The target was a gamma-glutamylcyclotransferase family protein from Opitutaceae, or possibly one domain of it, and the binder was a 123-residue nanobody.

Target sequence: MTRLFVYGTLKRGCKNHHHIAGQTYLGEARTAGGYRLYDLGDYPGMVAAPDDRDGVTGELWEVDDRALTHLDDFEGVNEGLYLRAPINLVNTTASETASAHTYLYARATAGCAVIGTTWTE

Starting nanobody: QVQLVESGGGLVQAGGSLRLSCAASESTFIIFYMGWFRQAPGPEREFVATIQISGGSTYYRNSVKGRFTISRDNAKNTVYLQMNNMKPEDTAVYYCAALAAAVDDEDYQNLYWGQGTQVTVSS

The two are predicted to dock like this:
Amino acid sequence: MTRLFVYGTLKRGCKNHHHIAGQTYLGEARTAGGYRLYDLGDYPGMVAAPDDRDGVTGELWEVDDRALTHLDDFEGVNEGLYLRAPINLVNTTASETASAHTYLYARATAGCAVIGTTWTE
Amino acid sequence: QVQLVESGGGLVQAGGSLRLSCAASESTFIIFYMGWFRQAPGPEREFVATIQISGGSTYYRNSVKGRFTISRDNAKNTVYLQMNNMKPEDTAVYYCAALAAAVDDEDYQNLYWGQGTQVTVSS
């Protein structure tokens, strides 16, 4: 099982949620500062941004290995579209030493609009 | 552009150890994350490990947890993958990757790849 932070179209009520819906929802979460959210057209991308202080809102899920393999394929990890990487979260219940992970957008963001803290549909 | 040079690959017996290195050279980029991927003979490159450069946080593929350790020497712009208790299924070309952006324009990030280094685990 892997703790996965999702912030975009995989969130509840968003268009691609069905890819994660069978997994365990752990609650709302927010990244620490140092991340920025971009509008990439049909979906958002979160990138590292050391000067950004606001953080990105999203959801924390517990995901089994089969679902994680599917999500990696959906997110284009093998093609370098998104990178699965550790993420610093705030406002989460700490009960284990397990770290949270997310999908960071791994392509250029030139010309893309900055979204505030939250992707909505 | 970030250039990544891997070294340390080779042949090892099952149960043995290898240490891979990846030196990043850049003049105008900030590196946010570095990591390792691998590709066996067959269709898919797979994630192995990542490290967050500023915070040192690490993440591993489940099948390598407890056997592999990613680390970084910030002074040398180098990341390492220490691979212990190696198994034949670890045989692959290992690629270093870096998520980085130009120092003047963080919006212009990309994922950069090394050329790969062969690791072969014999039984």

The target's site centred on strands carrying Y35, R36, Y38, V47, A48, L83 to P86, H101, L104 and Y105. Around them lay loops, including A49 to P50 and A106 to A110, and helices bearing D65 and V77 to E79. Numbering is sequential along each chain and follows no antibody scheme.

All structures, and all judgments of whether binding rose, fell or held, were computed rather than measured. Each trial mutated the best nanobody so far, called the parent.

Trial 1 changed Y to F at position 59, in CDR2, and the modelled complex seemed just as tightly bound. The tyrosine had hydrogen-bonded to the target's R84 and rested against R84, P86 and H101. Phenylalanine lost the bond but kept that packing and added T2 and A85, so the hydroxyl appeared dispensable. The parent was kept.

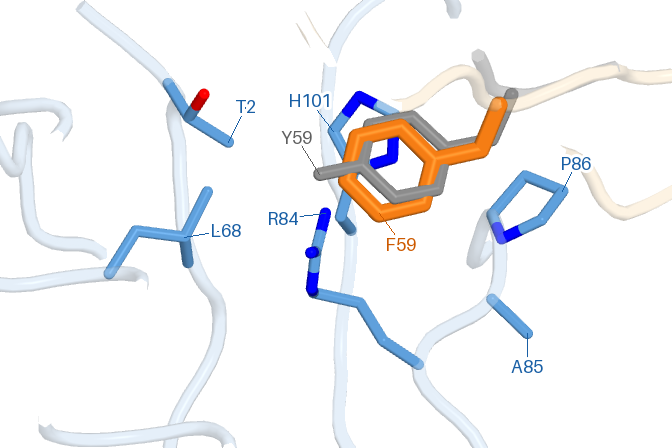
Y to F at position 59, with the old side chain gray, the new one orange, and the target's T2, R84, A85, P86 and H101 blue. Only one of the repeated predictions is pictured each time, with dashes for its possible hydrogen bonds; the text follows the consensus of the predictions, so the two can differ.

Trial 2 combined Y to V at position 33, in CDR1, with L to V at position 111, in CDR3. This binder was predicted to grip the target worse, and it could not be placed reliably. Y33 had covered the target's A85, P86 and L104 while hydrogen-bonding to Y35 and the P86 backbone. L111 had lain against the target's G80 and A106. Valine is shorter than either and may have left gaps. Neither mutation was kept.

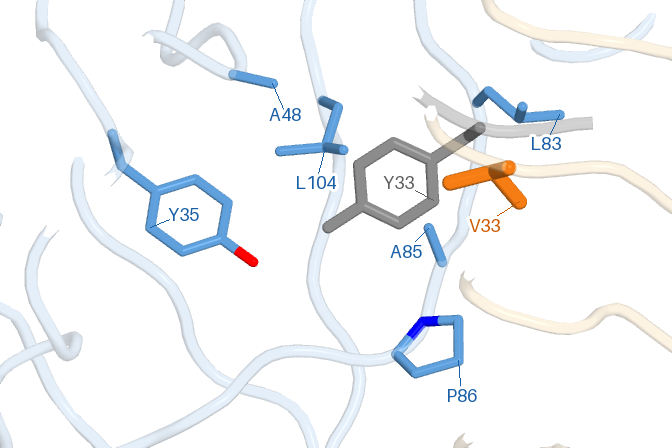
Y to V at position 33, beside the target's Y35, A85, P86 and L104.

Trial 3 changed D to H at position 107 and Q to F at position 109, both in CDR3. Predicted binding fell below the parent's, with no dependable pose. D107 had formed a salt bridge with the target's R36 and a hydrogen bond to Y38, while Q109 had bonded to the backbone of the target's Y105 and R107. Histidine lacks the negative charge and phenylalanine has no polar group, so either could have been responsible. Both were dropped.

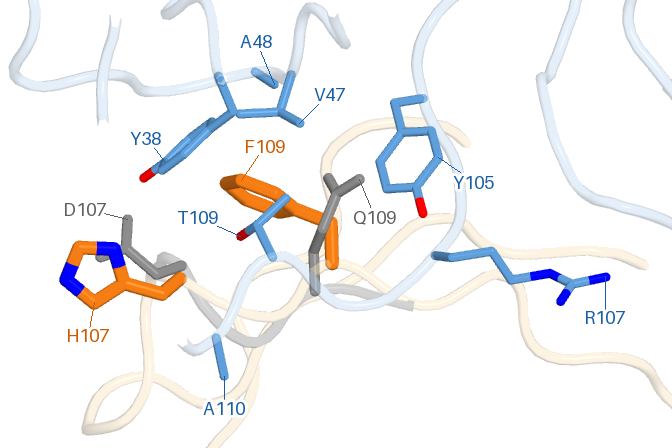
D to H at position 107 and Q to F at position 109, overlaid on the parent's pose near the target's Y38, V47, Y105 and R107.

Trial 4 changed Q to N at position 109 and N to R at position 110, and the computed effect on binding was positive. The shorter amide still touched the target's V47 and bonded to the R107 backbone, but it exchanged the Y105 bond for a backbone-to-backbone bond with A108. Position 110 only grazed the target before and after. In the framework, F37 gained packing on the target's V77, and N62 on D65. The loop may have seated better, though neither mutation was tested alone. This design became the parent.

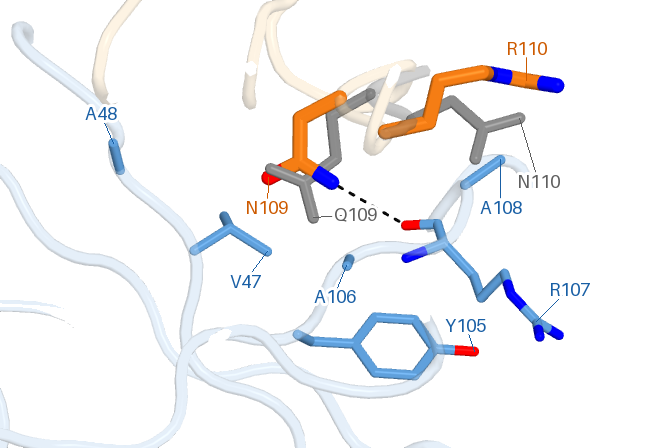
Q to N at position 109 and N to R at position 110, with the target's V47 and Y105 to A108.

Trial 5 changed Y to L at position 33, giving a predicted interaction weaker than the parent's. Leucine touched only the target's A85, losing the tyrosine's hydrogen bonds and its packing on P86 and L104. The new framework packing also vanished, as did a salt bridge from the binder's E106 to the target's R36. Hydrophobicity alone was apparently not enough here, and tyrosine stayed.

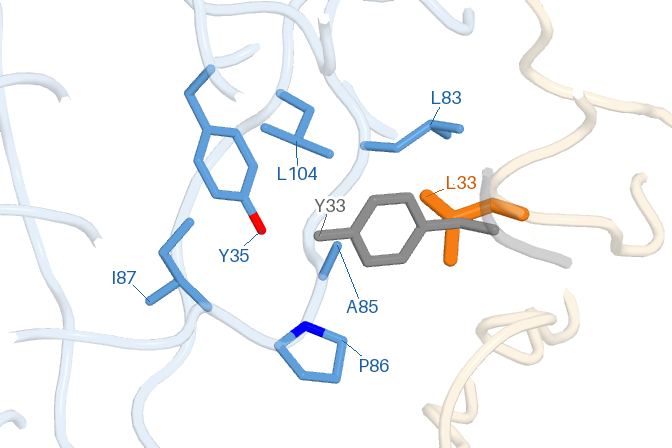
Y to L at position 33, among the target's Y35, A85, P86 and L104.

Trial 6 paired L to V at position 99, in CDR3, with N to E at position 109. The binder was predicted to underperform the parent by a wide margin, and its placement was uncertain. L99 had sat on a hydrophobic patch made of the target's L83, L104 and A106. Valine may have fallen short of that patch, or glutamate may have fitted poorly beside the target's V47 and neighbouring backbone. The pair was discarded.

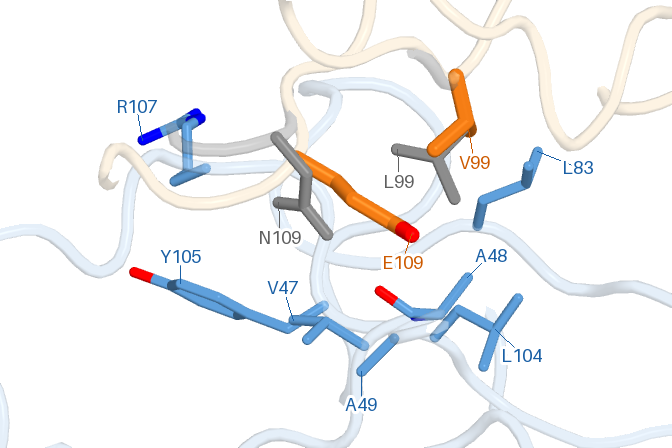
L to V at position 99 and N to E at position 109, overlaid on the parent's pose by the target's V47, L83, L104 and R107.

Trial 7 changed F to W at position 32, in CDR1, and Y to R at position 59. The modelled complex seemed far more loosely bound and had no trustworthy arrangement. F32 had rested on the target's A48 and P50, where tryptophan might be too bulky. Arginine at 59 would bring positive charge close to the target's R84. Either was a plausible cause, and the parent stood.

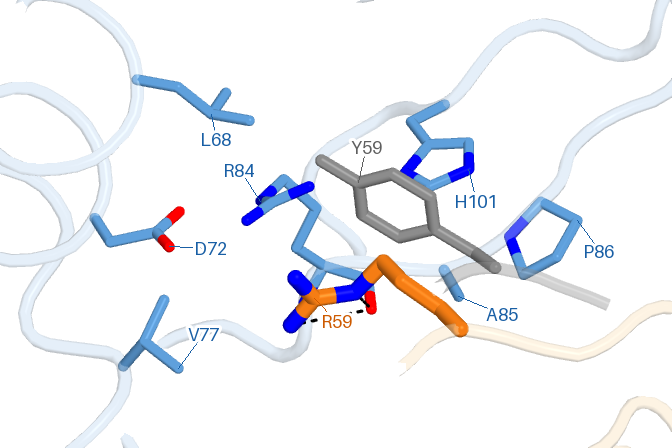
Y to R at position 59, near the target's R84, A85, P86 and H101.

Trial 8 changed Y to K at position 33, and the binder was expected to grip much worse. No convincing pose emerged. A flexible, charged lysine was probably a poor substitute for a ring lying over the target's A85, P86 and L104. It was not kept.

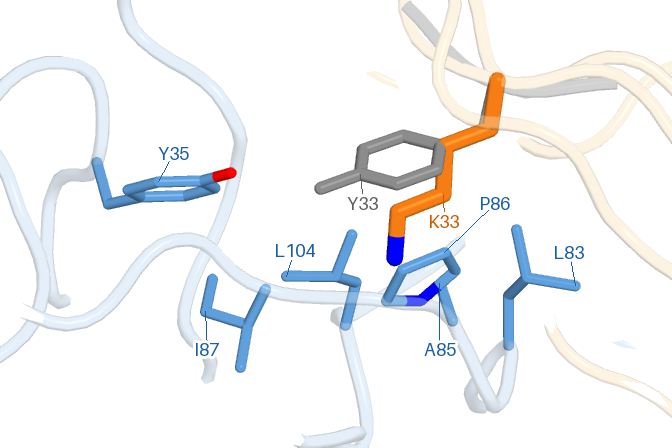
Y to K at position 33, overlaid on the parent's pose with the target's Y35, A85, P86 and L104.

Trial 9 changed T to K at position 50, in CDR2, and computed binding dropped sharply, leaving the docking unresolved. Threonine had bonded to the backbone of the target's R84 and fitted against A85 and P86. So close to the strand, there was probably little room for a long, charged side chain. Threonine was retained.

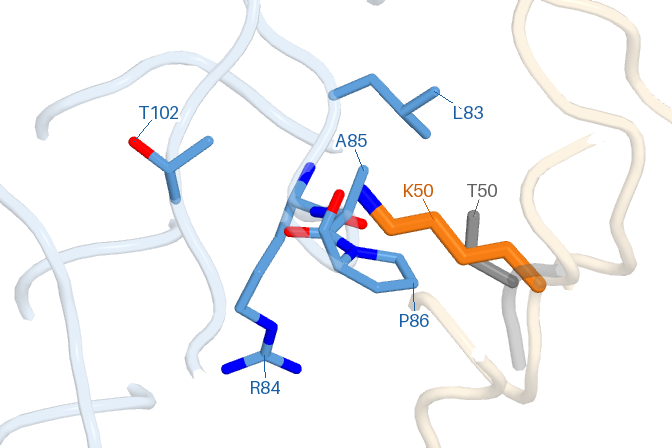
T to K at position 50, overlaid on the parent's pose along the target's L83 to P86.

Trial 10 changed Q to L at position 52, also in CDR2. The predicted effect was negative, and the pose was in doubt. Glutamine had hydrogen-bonded to the target's Y35, which leucine's side chain cannot do, suggesting that this spot needed a polar partner. The parent was unchanged.

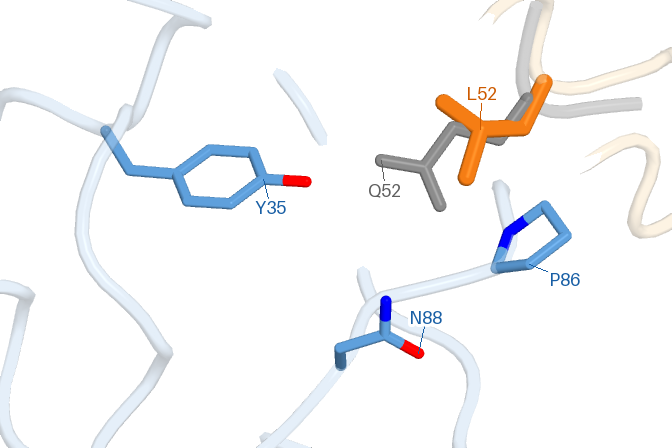
Q to L at position 52, near the target's Y35, P86 and N88.

Trial 11 combined Y to W at position 33 with Y to Q at position 59. The predicted interaction was much weaker than the parent's, with no reliable structure. Tryptophan is aromatic, but it is larger and lacks the hydroxyl suited to bonding with the target's Y35 or P86 backbone. Glutamine removed the ring that had lain on the target's R84, P86 and H101. Their effects could not be separated, and neither was carried forward.

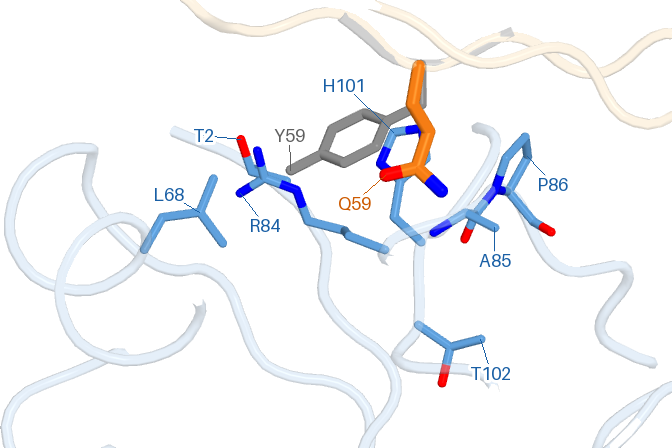
Y to Q at position 59, overlaid on the parent's pose beside the target's R84, P86 and H101.

Trial 12 changed L to Q at position 99, and the binder fell far short of the parent in the prediction. It found no well-defined position on the target. Glutamine is near leucine in size, so the likely problem was a polar amide facing the target's nonpolar L83, L104 and A106. Leucine stayed.

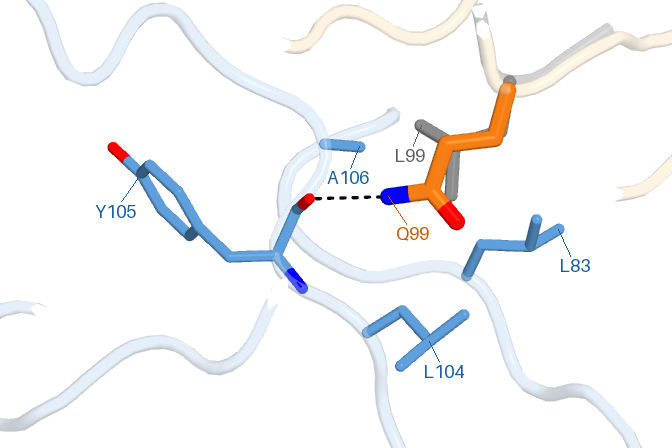
L to Q at position 99, facing the target's L83, L104 and A106.

Trial 13 changed E to T at position 106 and Y to D at position 108, both in CDR3, and the modelled complex seemed more tightly bound. E106 had salt-bridged to the target's R36 and packed on A49 and P50, but it also sat near the negative D51. Threonine made only light contact, giving up both the attraction and the repulsion. At 108, packing on the target's A110 gave way to a hydrogen bond with the T109 backbone.

Relief of the repulsion or the new bond may have helped. The contacts did not fully explain the gain, however, since the framework also lost interactions with the target's V77, N78 and D65. Both mutations entered the new parent.

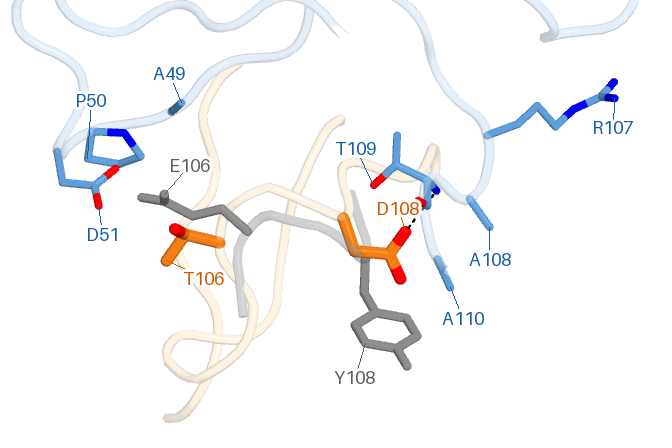
E to T at position 106 and Y to D at position 108, with the target's A49 to D51 and R107 to A110.

Trial 14 paired Y to L at position 33 with S to I at position 57, in CDR2. The predicted grip was far worse, and the binder could not be positioned with confidence. S57 had touched the target's P86, which a branched isoleucine might crowd. Leucine at 33 had already lowered predicted binding by itself, so isoleucine's share was unknown. Both were set aside.

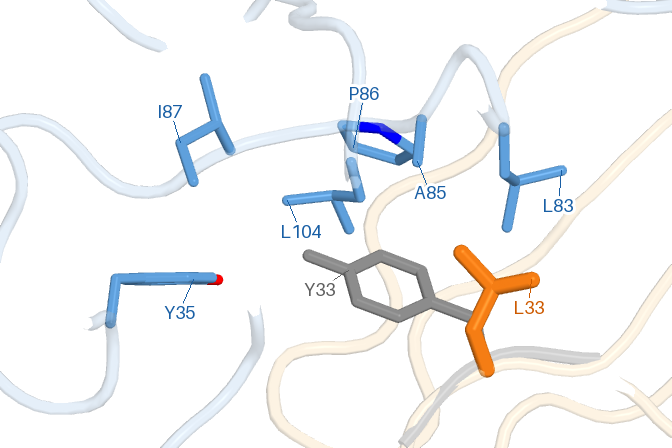
Y to L at position 33, overlaid on the parent's pose near the target's Y35, A85, P86 and L104.

Trial 15 changed Y to R at position 59 and L to E at position 111. Computed binding was far below the parent's, without a credible pose. Arginine again risked repelling the target's R84, while glutamate put a charge where leucine had covered G80 and A106. Neither was isolated, and neither was kept.

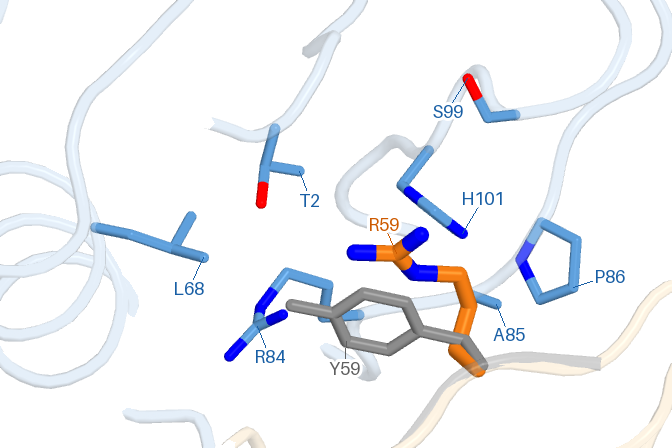
Y to R at position 59, overlaid on the parent's pose by the target's R84, P86 and H101.

Trial 16 changed D to E at position 107 and D to R at position 108, and the predicted effect was strongly negative. Glutamate preserved the salt bridge to the target's R36 and the hydrogen bond to Y38, and it remained near D51. It lost the packing on Y38 and the backbone bond to T109. Arginine lay against the target's T109 and A110 but lacked aspartate's hydrogen bond. The longer side chains may have loosened the hold on this target loop, so both aspartates stayed.

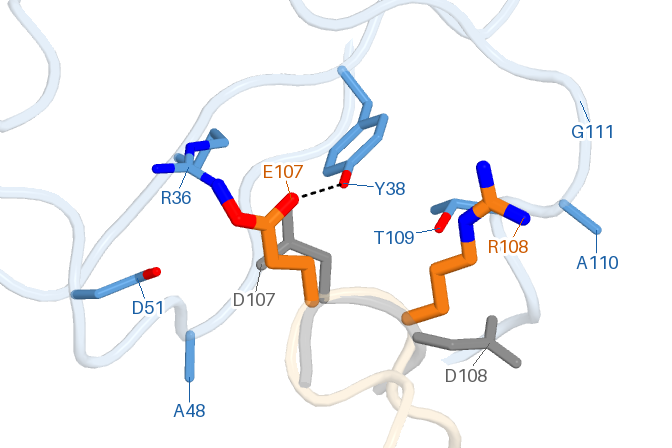
D to E at position 107 and D to R at position 108, with the target's R36, Y38, D51, T109 and A110.

Trial 17 changed T to S at position 58, in CDR2, and R to L at position 110, giving a weaker computed interaction than the parent's. Position 58 was marginal to the interface either way. Unlike arginine, leucine packed on the target's V47 and A106 and formed a backbone bond with A106. The binder's A101 and A102 also gained contacts around the target's V47, A48 and P50. However, D107 lost its salt bridge to R36 and its hold on Y38, which suggested that CDR3 had traded a valuable anchor for less useful packing. The parent was retained.

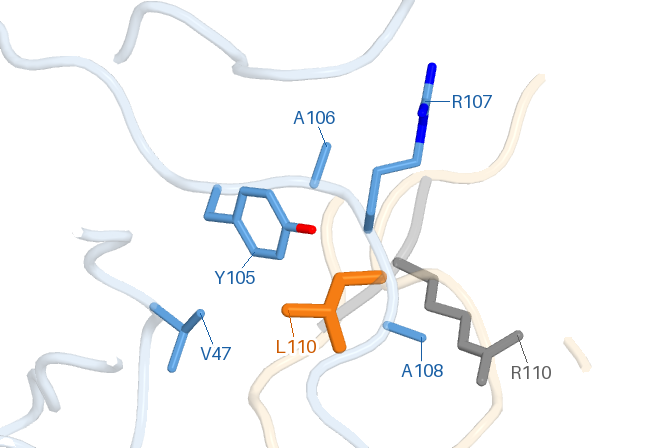
R to L at position 110, beside the target's V47, A106, R107 and A108.

Trial 18 changed Y to S at position 59, and the binder was predicted to outperform the parent by a large margin. Serine gave up the ring's packing on the target's R84, P86 and H101, but it hydrogen-bonded to R84 and H101 and touched A85. In the framework, F37 gained contact with the target's N78, F47 packed on L83, and the Y60 backbone bonded to R84, although N62 lost a hydrogen bond to D65. A small polar residue probably let this face settle closer than tyrosine or phenylalanine had allowed. The mutation was kept.

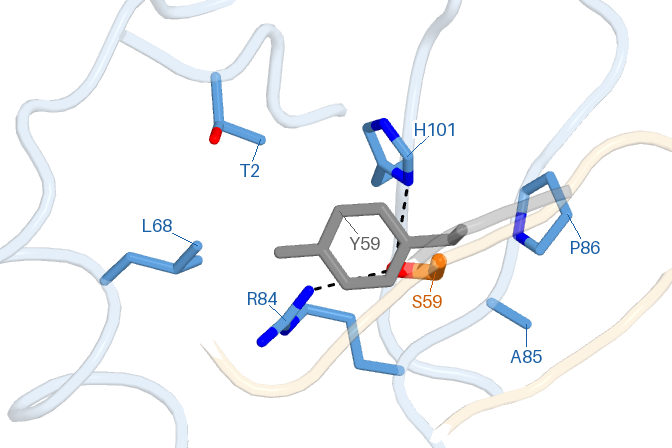
Y to S at position 59, with the target's R84, A85, P86 and H101.

That design was the best overall, with a confidently modelled interface and predicted binding far above the starting nanobody's. It carried S59, T106, D108, N109 and R110.

Final nanobody: QVQLVESGGGLVQAGGSLRLSCAASESTFIIFYMGWFRQAPGPEREFVATIQISGGSTSYRNSVKGRFTISRDNAKNTVYLQMNNMKPEDTAVYYCAALAAAVDDTDDNRLYWGQGTQVTVSS

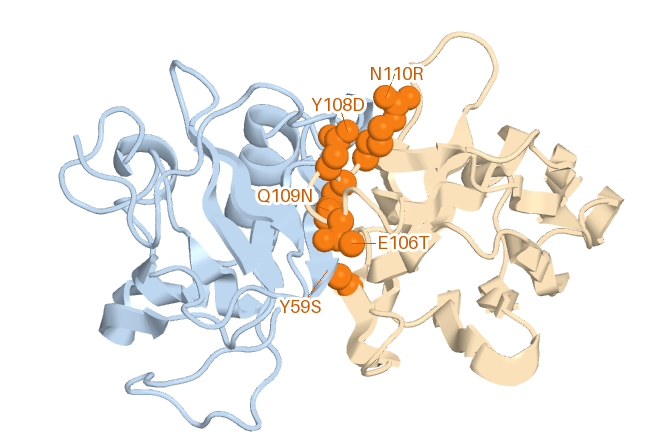
The whole final complex, with the target pale blue, the binder pale orange, and side chains that differ from the start as orange spheres.

The predictions favored a binder that covered the target's L83 to P86 strand and neighbouring L104 with hydrophobic side chains while meeting the nearby polar groups. That meant tyrosine at binder position 33 for both packing and hydrogen bonds, leucine at 99, compact threonine at 50, and glutamine at 52 for the target's Y35. At 59, small polar serine was preferred to an aromatic ring. The binder's F32 and L111 supplied further packing, though they were only ever mutated alongside other positions.

In CDR3, the predictions favored aspartate at 107 to engage the target's R36 and Y38, and short polar residues at 106, 108 and 109, with R110 alongside, all four introduced in pairs. They argued against replacing Y33, putting lysine at 50, making 52 nonpolar or 99 polar, and gaining packing at the expense of the D107 anchor.